# Editing a nanobody against a phage integrase

The target is a phage integrase from Hyphomicrobiales, possibly a single domain of it.

Target sequence: MENRHPMRSDDFSRYVVKHPASGIYRYYRRVPTVVAHLDKRAHVKKSLKTKDLKTALERAEQVHEAAENFWRALLAGNNNEHAFARY

Starting nanobody, numbered sequentially like the target: QVQLQESGGGLVQAGGSLRLSCAASGSISDANNLGWYRQAPGKQRELVAAIYGGDETYYANSVKGRFTISRDNAANTVYLQMNSLKPEDTAVYYCNVTFILRTGRQYDYWGQGTQVTVSS

All structures and binding outcomes here come from prediction, and nothing was measured.

## D30G and F99R

In the starting nanobody, the first parent, D30 in CDR1 formed a salt bridge with target R14, and F99 in CDR3 rested against target P6. Replacing both left predicted binding about the same. Neither new residue held a steady contact, and binder L101 also lost target P6, so these interactions appeared dispensable.

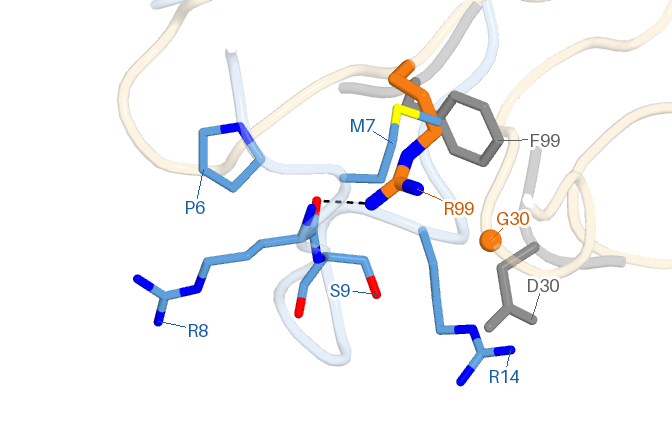
F99R and D30G near target P6 and R14, with old side chains in gray, new ones in orange and target residues in blue. Each close-up shows one of several predicted models, with close polar atoms joined by dashes; the text counts only contacts that most of the models share.

## D55S, R105Y and Y107F

D55 in CDR2 hydrogen-bonded to target Y28 and paired with target R30. In CDR3, R105 grazed target E2, while Y107 hydrogen-bonded to its backbone. The predicted effect was neutral. S55 and Y105 made only marginal contacts, but F107 lay against target P6, and binder I100 and Q106 reached target Y25, perhaps offsetting the lost bonds.

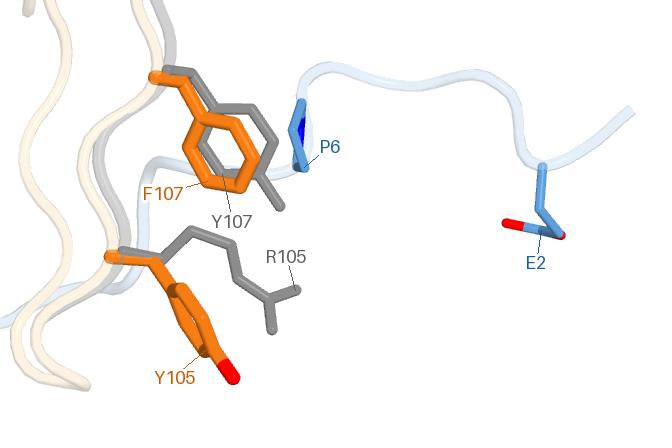
Y107F and R105Y with target E2 and P6.

## N32L, Y52H and I100V

N32 in CDR1 hydrogen-bonded to the backbone of target S13 and V16. Y52 in CDR2 covered target V17, H19 and P20, and I100 in CDR3 touched target L53 and L57 while its backbone bonded to S13. Predicted binding was far weaker, and the mutant could not be placed reliably. Leucine cannot make asparagine's side-chain hydrogen bonds, though the two smaller replacements may also have mattered.

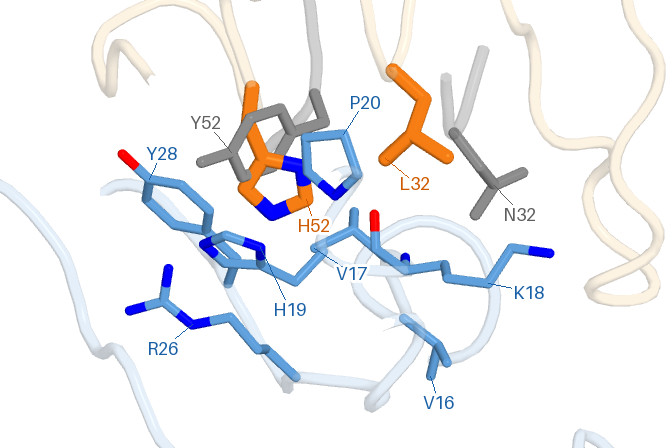
Y52H and N32L beside target V16 through P20.

## N33L, F99V and R102K

N33 in CDR1 hydrogen-bonded to the backbone of target K18, and F99 touched target P6. R102 in CDR3 lay along target D11 and F12, its backbone bonded to S13. The edits were predicted to weaken binding. With no dependable model of the complex, the loss could not be traced to one edit.

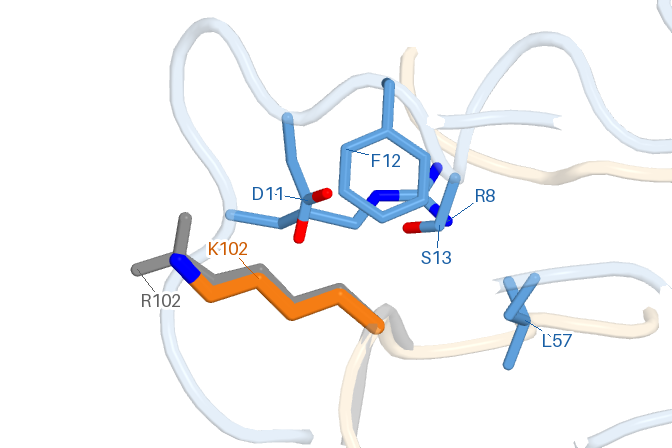
R102K near target D11, F12 and S13.

## G53M, Y58V and I100L

In CDR2, G53 skimmed target V17 and Y28, and Y58 leaned on target P20. I100 sat against the target's helical L53 and L57. The predicted effect was strongly negative, leaving the binding geometry uncertain. All three replacements were hydrophobic, which suggests that nonpolar character alone did not ensure a fit.

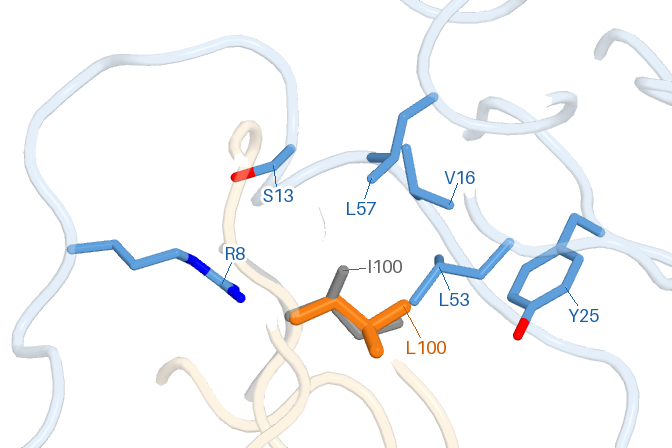
I100L among target S13, V16, L53 and L57.

## N32E and E56N

N32 held the target backbone at S13 and V16, while E56 in CDR2 touched and hydrogen-bonded to target Y28 and formed a salt bridge with K45. This pair was predicted to weaken binding greatly, and no trustworthy complex emerged. Glutamate lacks an amide to donate hydrogen bonds, and asparagine cannot form a salt bridge, so either edit could have been costly.

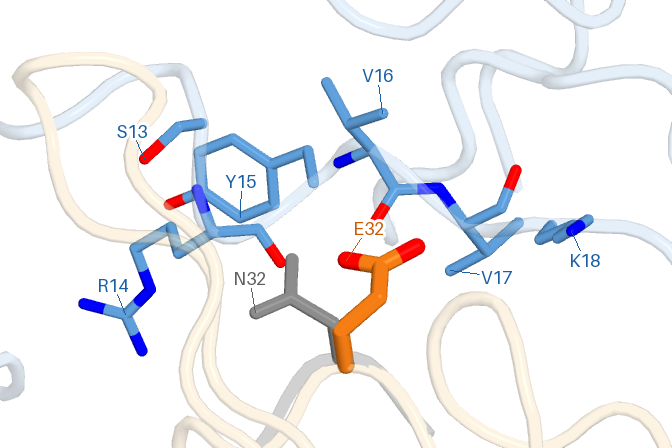
N32E, overlaid on the parent's pose, beside target S13 through K18.

## N33L, Y52T and F99H

These edits replaced the binder's link to the backbone of target K18, its ring over target V17, H19 and P20, and its contact with target P6. Predicted binding fell sharply, without a settled pose. Threonine could cover little of the surface spanned by Y52, a plausible but unisolated cause.

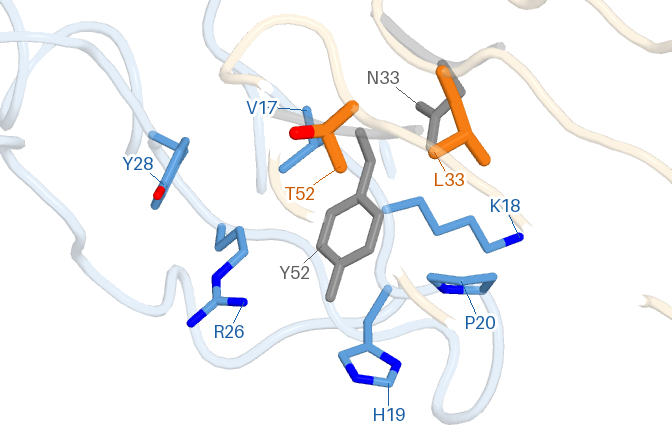
Y52T and N33L near target V17, K18, H19 and P20.

## S27T, N33D, Y52W and G53D

S27 in CDR1 had no lasting contact, whereas N33, Y52 and G53 all lay near the target stretch from V17 to P20. The mutant's predicted binding was much weaker, and its placement was unreliable. Keeping an aromatic ring at binder position 52 and adding acids near basic target residues were evidently not enough.

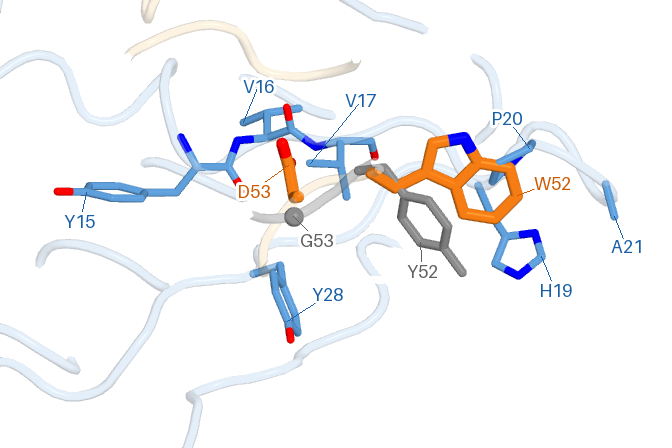
Y52W and G53D, overlaid on the parent's pose, near target V17, P20 and Y28.

## D30W, G53I and Y107H

D30 paired with target R14, G53 brushed target V17 and Y28, and Y107 bonded to the backbone of target E2. Together the edits had a large negative predicted effect. Added bulk at binder positions 30 and 53 may have disturbed this arrangement, but no reliable structure showed how.

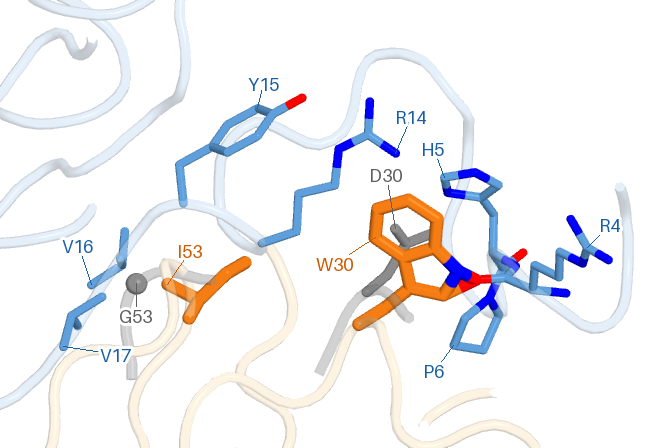
D30W and G53I near target R14, Y15 and V17.

## N32D, G53I, Y58E and F99W

N32 bonded to the target backbone, G53 lay near target V17, and Y58 and F99 rested on target P20 and P6, respectively. Binding was predicted to weaken severely, with no convincing pose. Aspartate keeps asparagine's shape but loses its hydrogen-bond donor, one possible cause among the four edits.

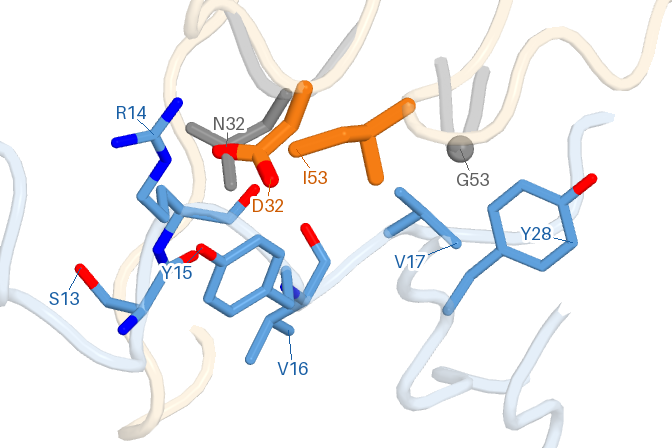
N32D and G53I, overlaid on the parent's pose, near target S13, V16 and V17.

## D30S, N32G and Y52N

This mutant exchanged the salt bridge to target R14, the amide bonded to target S13 and V16, and the ring against target V17 for smaller residues. Predicted binding was far weaker, and the complex was poorly defined. Since D30 had been replaced earlier without net cost, N32 and Y52 were the likelier sources of the loss.

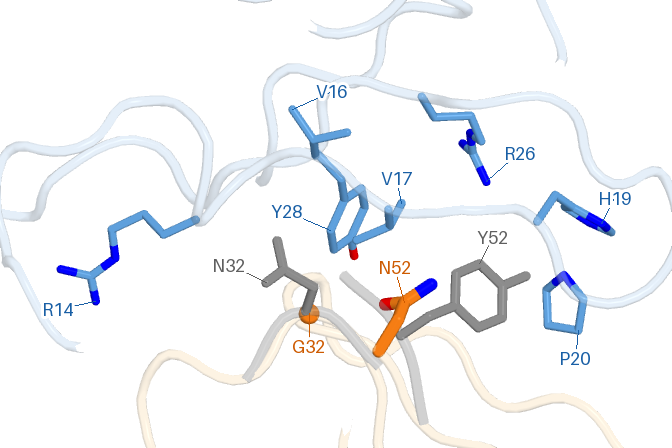
Y52N and N32G near target R14, V16, V17 and P20.

## S27A, N33V and G104M

S27 made no steady contact, N33 bonded to the backbone of target K18, and G104 in CDR3 just reached target L53 and L57. The predicted effect was negative. Methionine might seem suited to those leucines, but the mutant could not be positioned with confidence, and the result remained unexplained.

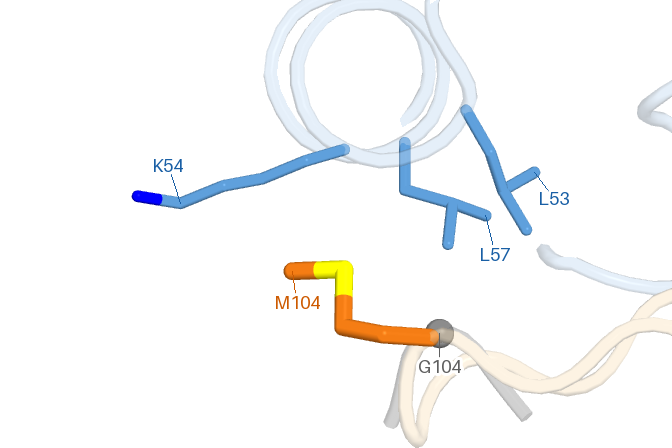
G104M beside target L53, K54 and L57.

## T98Y and Q106E

In CDR3, T98 had no stable contact, and Q106 only brushed target Y25 and L53. These edits were predicted to strengthen binding, and the mutant became the parent. Y98 lay against target K18, E106 met target L53, and both hydrogen-bonded to target Y25. Binder I100 also gained target V16 and Y25, and Y52 gained Y28. The ring probably filled unused space while the carboxylate suited Y25's hydroxyl, though their contributions were not separated.

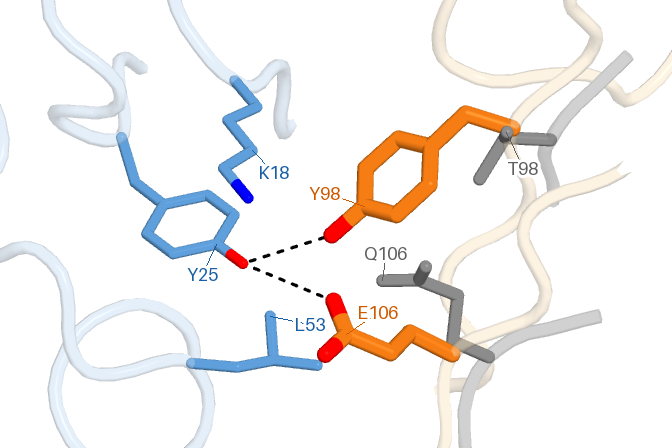
Q106E and T98Y with target K18, Y25 and L53.

## G54V, E56D and G104R

G54 in CDR2 lacked a steady contact, E56 touched target Y28 and paired with K45, and G104 skimmed target L53 and L57. Predicted binding was stronger, so all three edits were carried forward. V54 nestled against target R29, R30 and H43. D56 kept the earlier contacts and hydrogen-bonded to target Y28, while R104 lay along target L57 and formed a salt bridge with E61. Replacing the glycines probably helped by extending the interface in both loops.

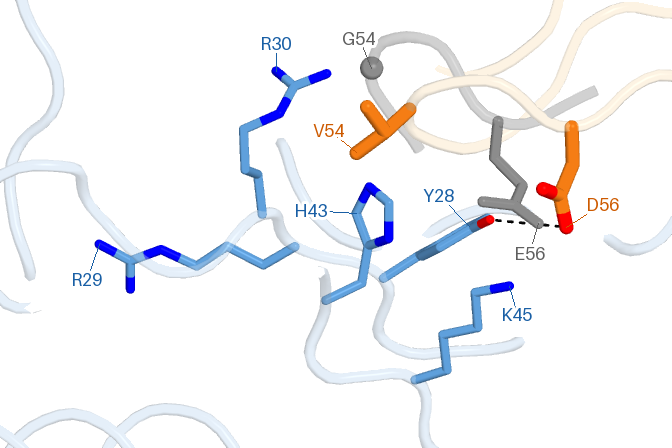
E56D and G54V with target Y28, R29, R30, H43 and K45.

## S29A, N33L and G53N

S29 in CDR1 had no regular partner, N33 bonded to the backbone of target K18, and G53 grazed target V17 and Y28. Predicted binding was essentially unchanged, and the parent was kept. The nanobody shifted, with N53 touching target R14 and Y15 and hydrogen-bonding to R14, while L33 only brushed target V17. Binder Y37 replaced L47 and A50 against target P20. Gains and losses apparently balanced.

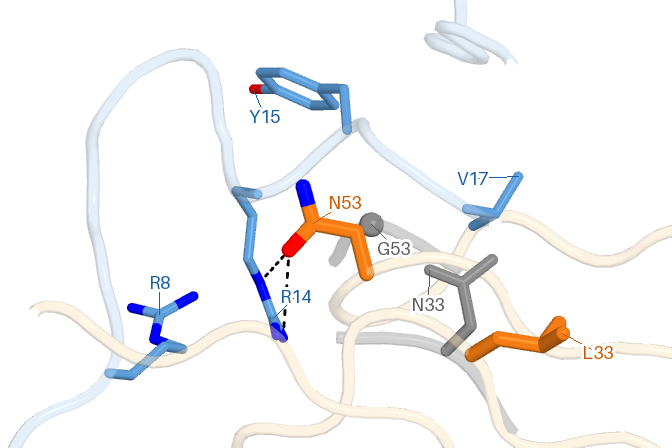
G53N and N33L near target R14, Y15 and V17, with the parent overlaid on the new pose.

## D30F, N33D and Y58H

In this parent, D30 only grazed target R14, N33 still bonded to the backbone of target K18, and Y58 covered target P20 and A21. The predicted effect was strongly negative, and no credible pose was found. Aspartate may have been unfavorable beside backbone carbonyls, but either ring substitution could also have contributed.

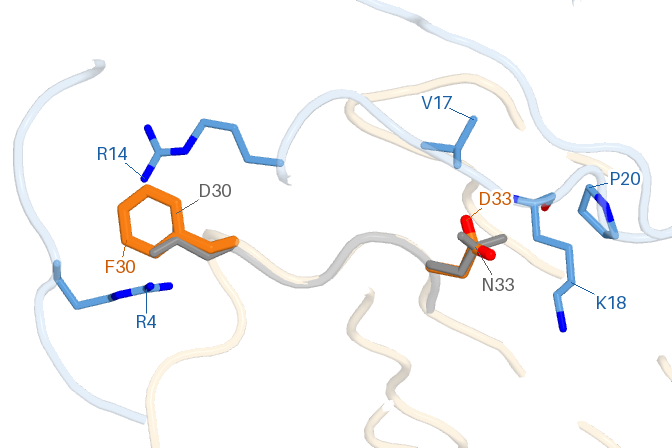
N33D and D30F, overlaid on the parent's pose, near target R14, V17 and K18.

## S29A, D30G, N33L and G53N

This mutant repeated the earlier trio at binder positions 29, 33 and 53 and also replaced D30, which lightly touched target R14. The predicted effect was positive, making it the new parent. The pose shifted again, with L33 against target V17, N53 hydrogen-bonded to target R14, and N32 also touching R14. Only D30G distinguished it from the neutral trio, so that edit supplied the advantage in this setting. G30 itself scarcely reached target R8, and its flexibility may have let CDR1 settle.

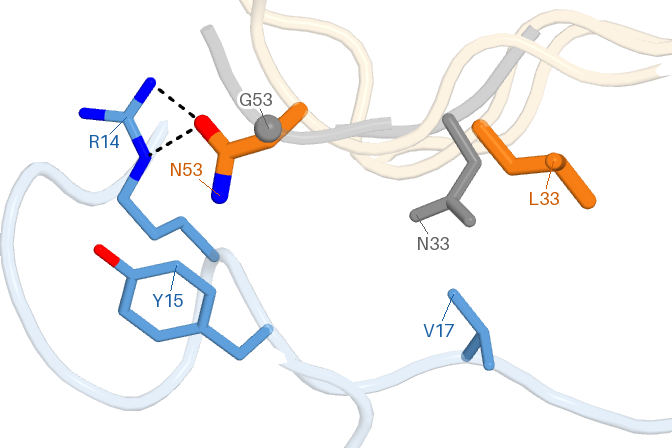
G53N and N33L near target R14, Y15 and V17, with the previous parent superimposed on the new pose.

## N53V, T57I and L101G

N53 touched and hydrogen-bonded to target R14, T57 in CDR2 had no steady contact, and L101 in CDR3 lay against target P6 and M7. The edits were predicted to strengthen binding and were retained. V53 rested on target R14 and Y15, and the backbone of binder V54 gained a hydrogen bond to target R30. Neither I57 nor G101 held the target. A better-seated CDR2 was a plausible explanation, although no edit was tested alone.

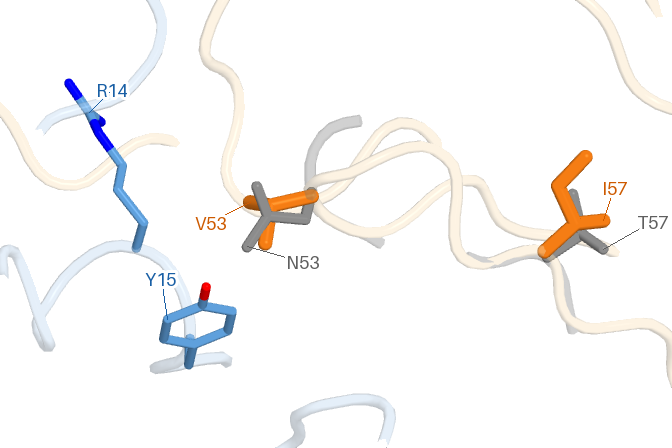
N53V and T57I with target R14 and Y15.

## V53I, Y98Q and Y107F

V53 contacted target R14 and Y15, Y98 lay against target V17 and K18, and Y107 no longer had a steady partner. Predicted binding was much weaker. I53 kept valine's contacts and F107 made none, while Q98 touched target K18 and bonded to its backbone but lost V17. Binder Y52 lost a hydrogen bond to target R26, and R104 left F12, although I100 and R102 gained contacts. Losing the ring at position 98 may have mattered, but the contacts did not fully explain so large a drop.

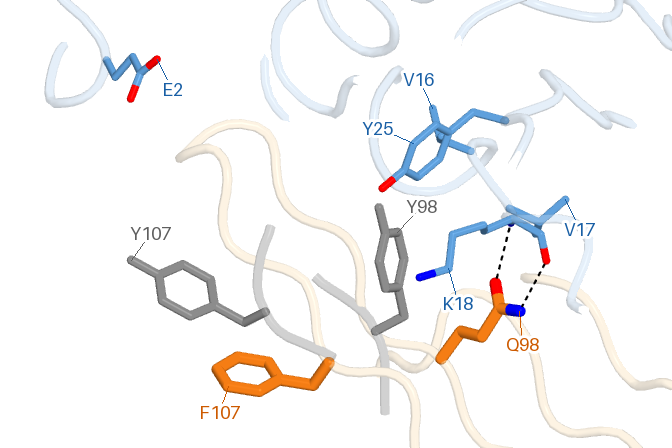
Y98Q and Y107F with target E2, V17, K18 and Y25.

## The final design and the target's preferences

The best design was the mutant produced by N53V, T57I and L101G. Relative to the start it carried S29A, D30G, N33L, G53V, G54V, E56D, T57I, T98Y, L101G, G104R and Q106E. Its predicted binding was far stronger, and its interface was modelled with confidence.

Final sequence: QVQLQESGGGLVQAGGSLRLSCAASGSIAGANLLGWYRQAPGKQRELVAAIYVVDDIYYANSVKGRFTISRDNAANTVYLQMNSLKPEDTAVYYCNVYFIGRTRREYDYWGQGTQVTVSS

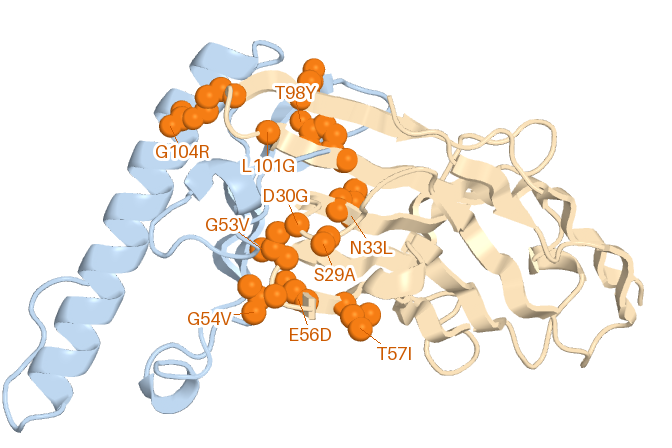
The final complex, with the target in pale blue, the binder in pale orange and side chains changed from the start as orange spheres.

The predictions favored a binder covering the target's F12–Y15 helix and neighboring strands. Binder N32 offered an amide to the backbone of target S13, R14 and V16. The tyrosines at binder positions 52 and 98 both met target V17, with Y52 also engaging R26 and Y28, and Y98 engaging K18. Compact hydrophobic side chains suited binder positions 53, against target R14 and Y15, and 100, against target V16. The backbone of binder V54 and D55 bonded to target R30, while D56 met R30 and H43.

The predictions also favored acids at binder positions 106 and 108, paired with target K18, with E106 also bonding to Y25. The long side chain of binder R104 lay against target F12 and L57, and framework Y37 and W110 met target P20.

Contacts with target E2 and P6 appeared expendable. The predictions argued against replacing binder N32, Y52, Y58, Y98 or I100, and against a large aromatic at position 30, aspartate at 33, or isoleucine or methionine at 53, although each of these was tried only alongside other edits.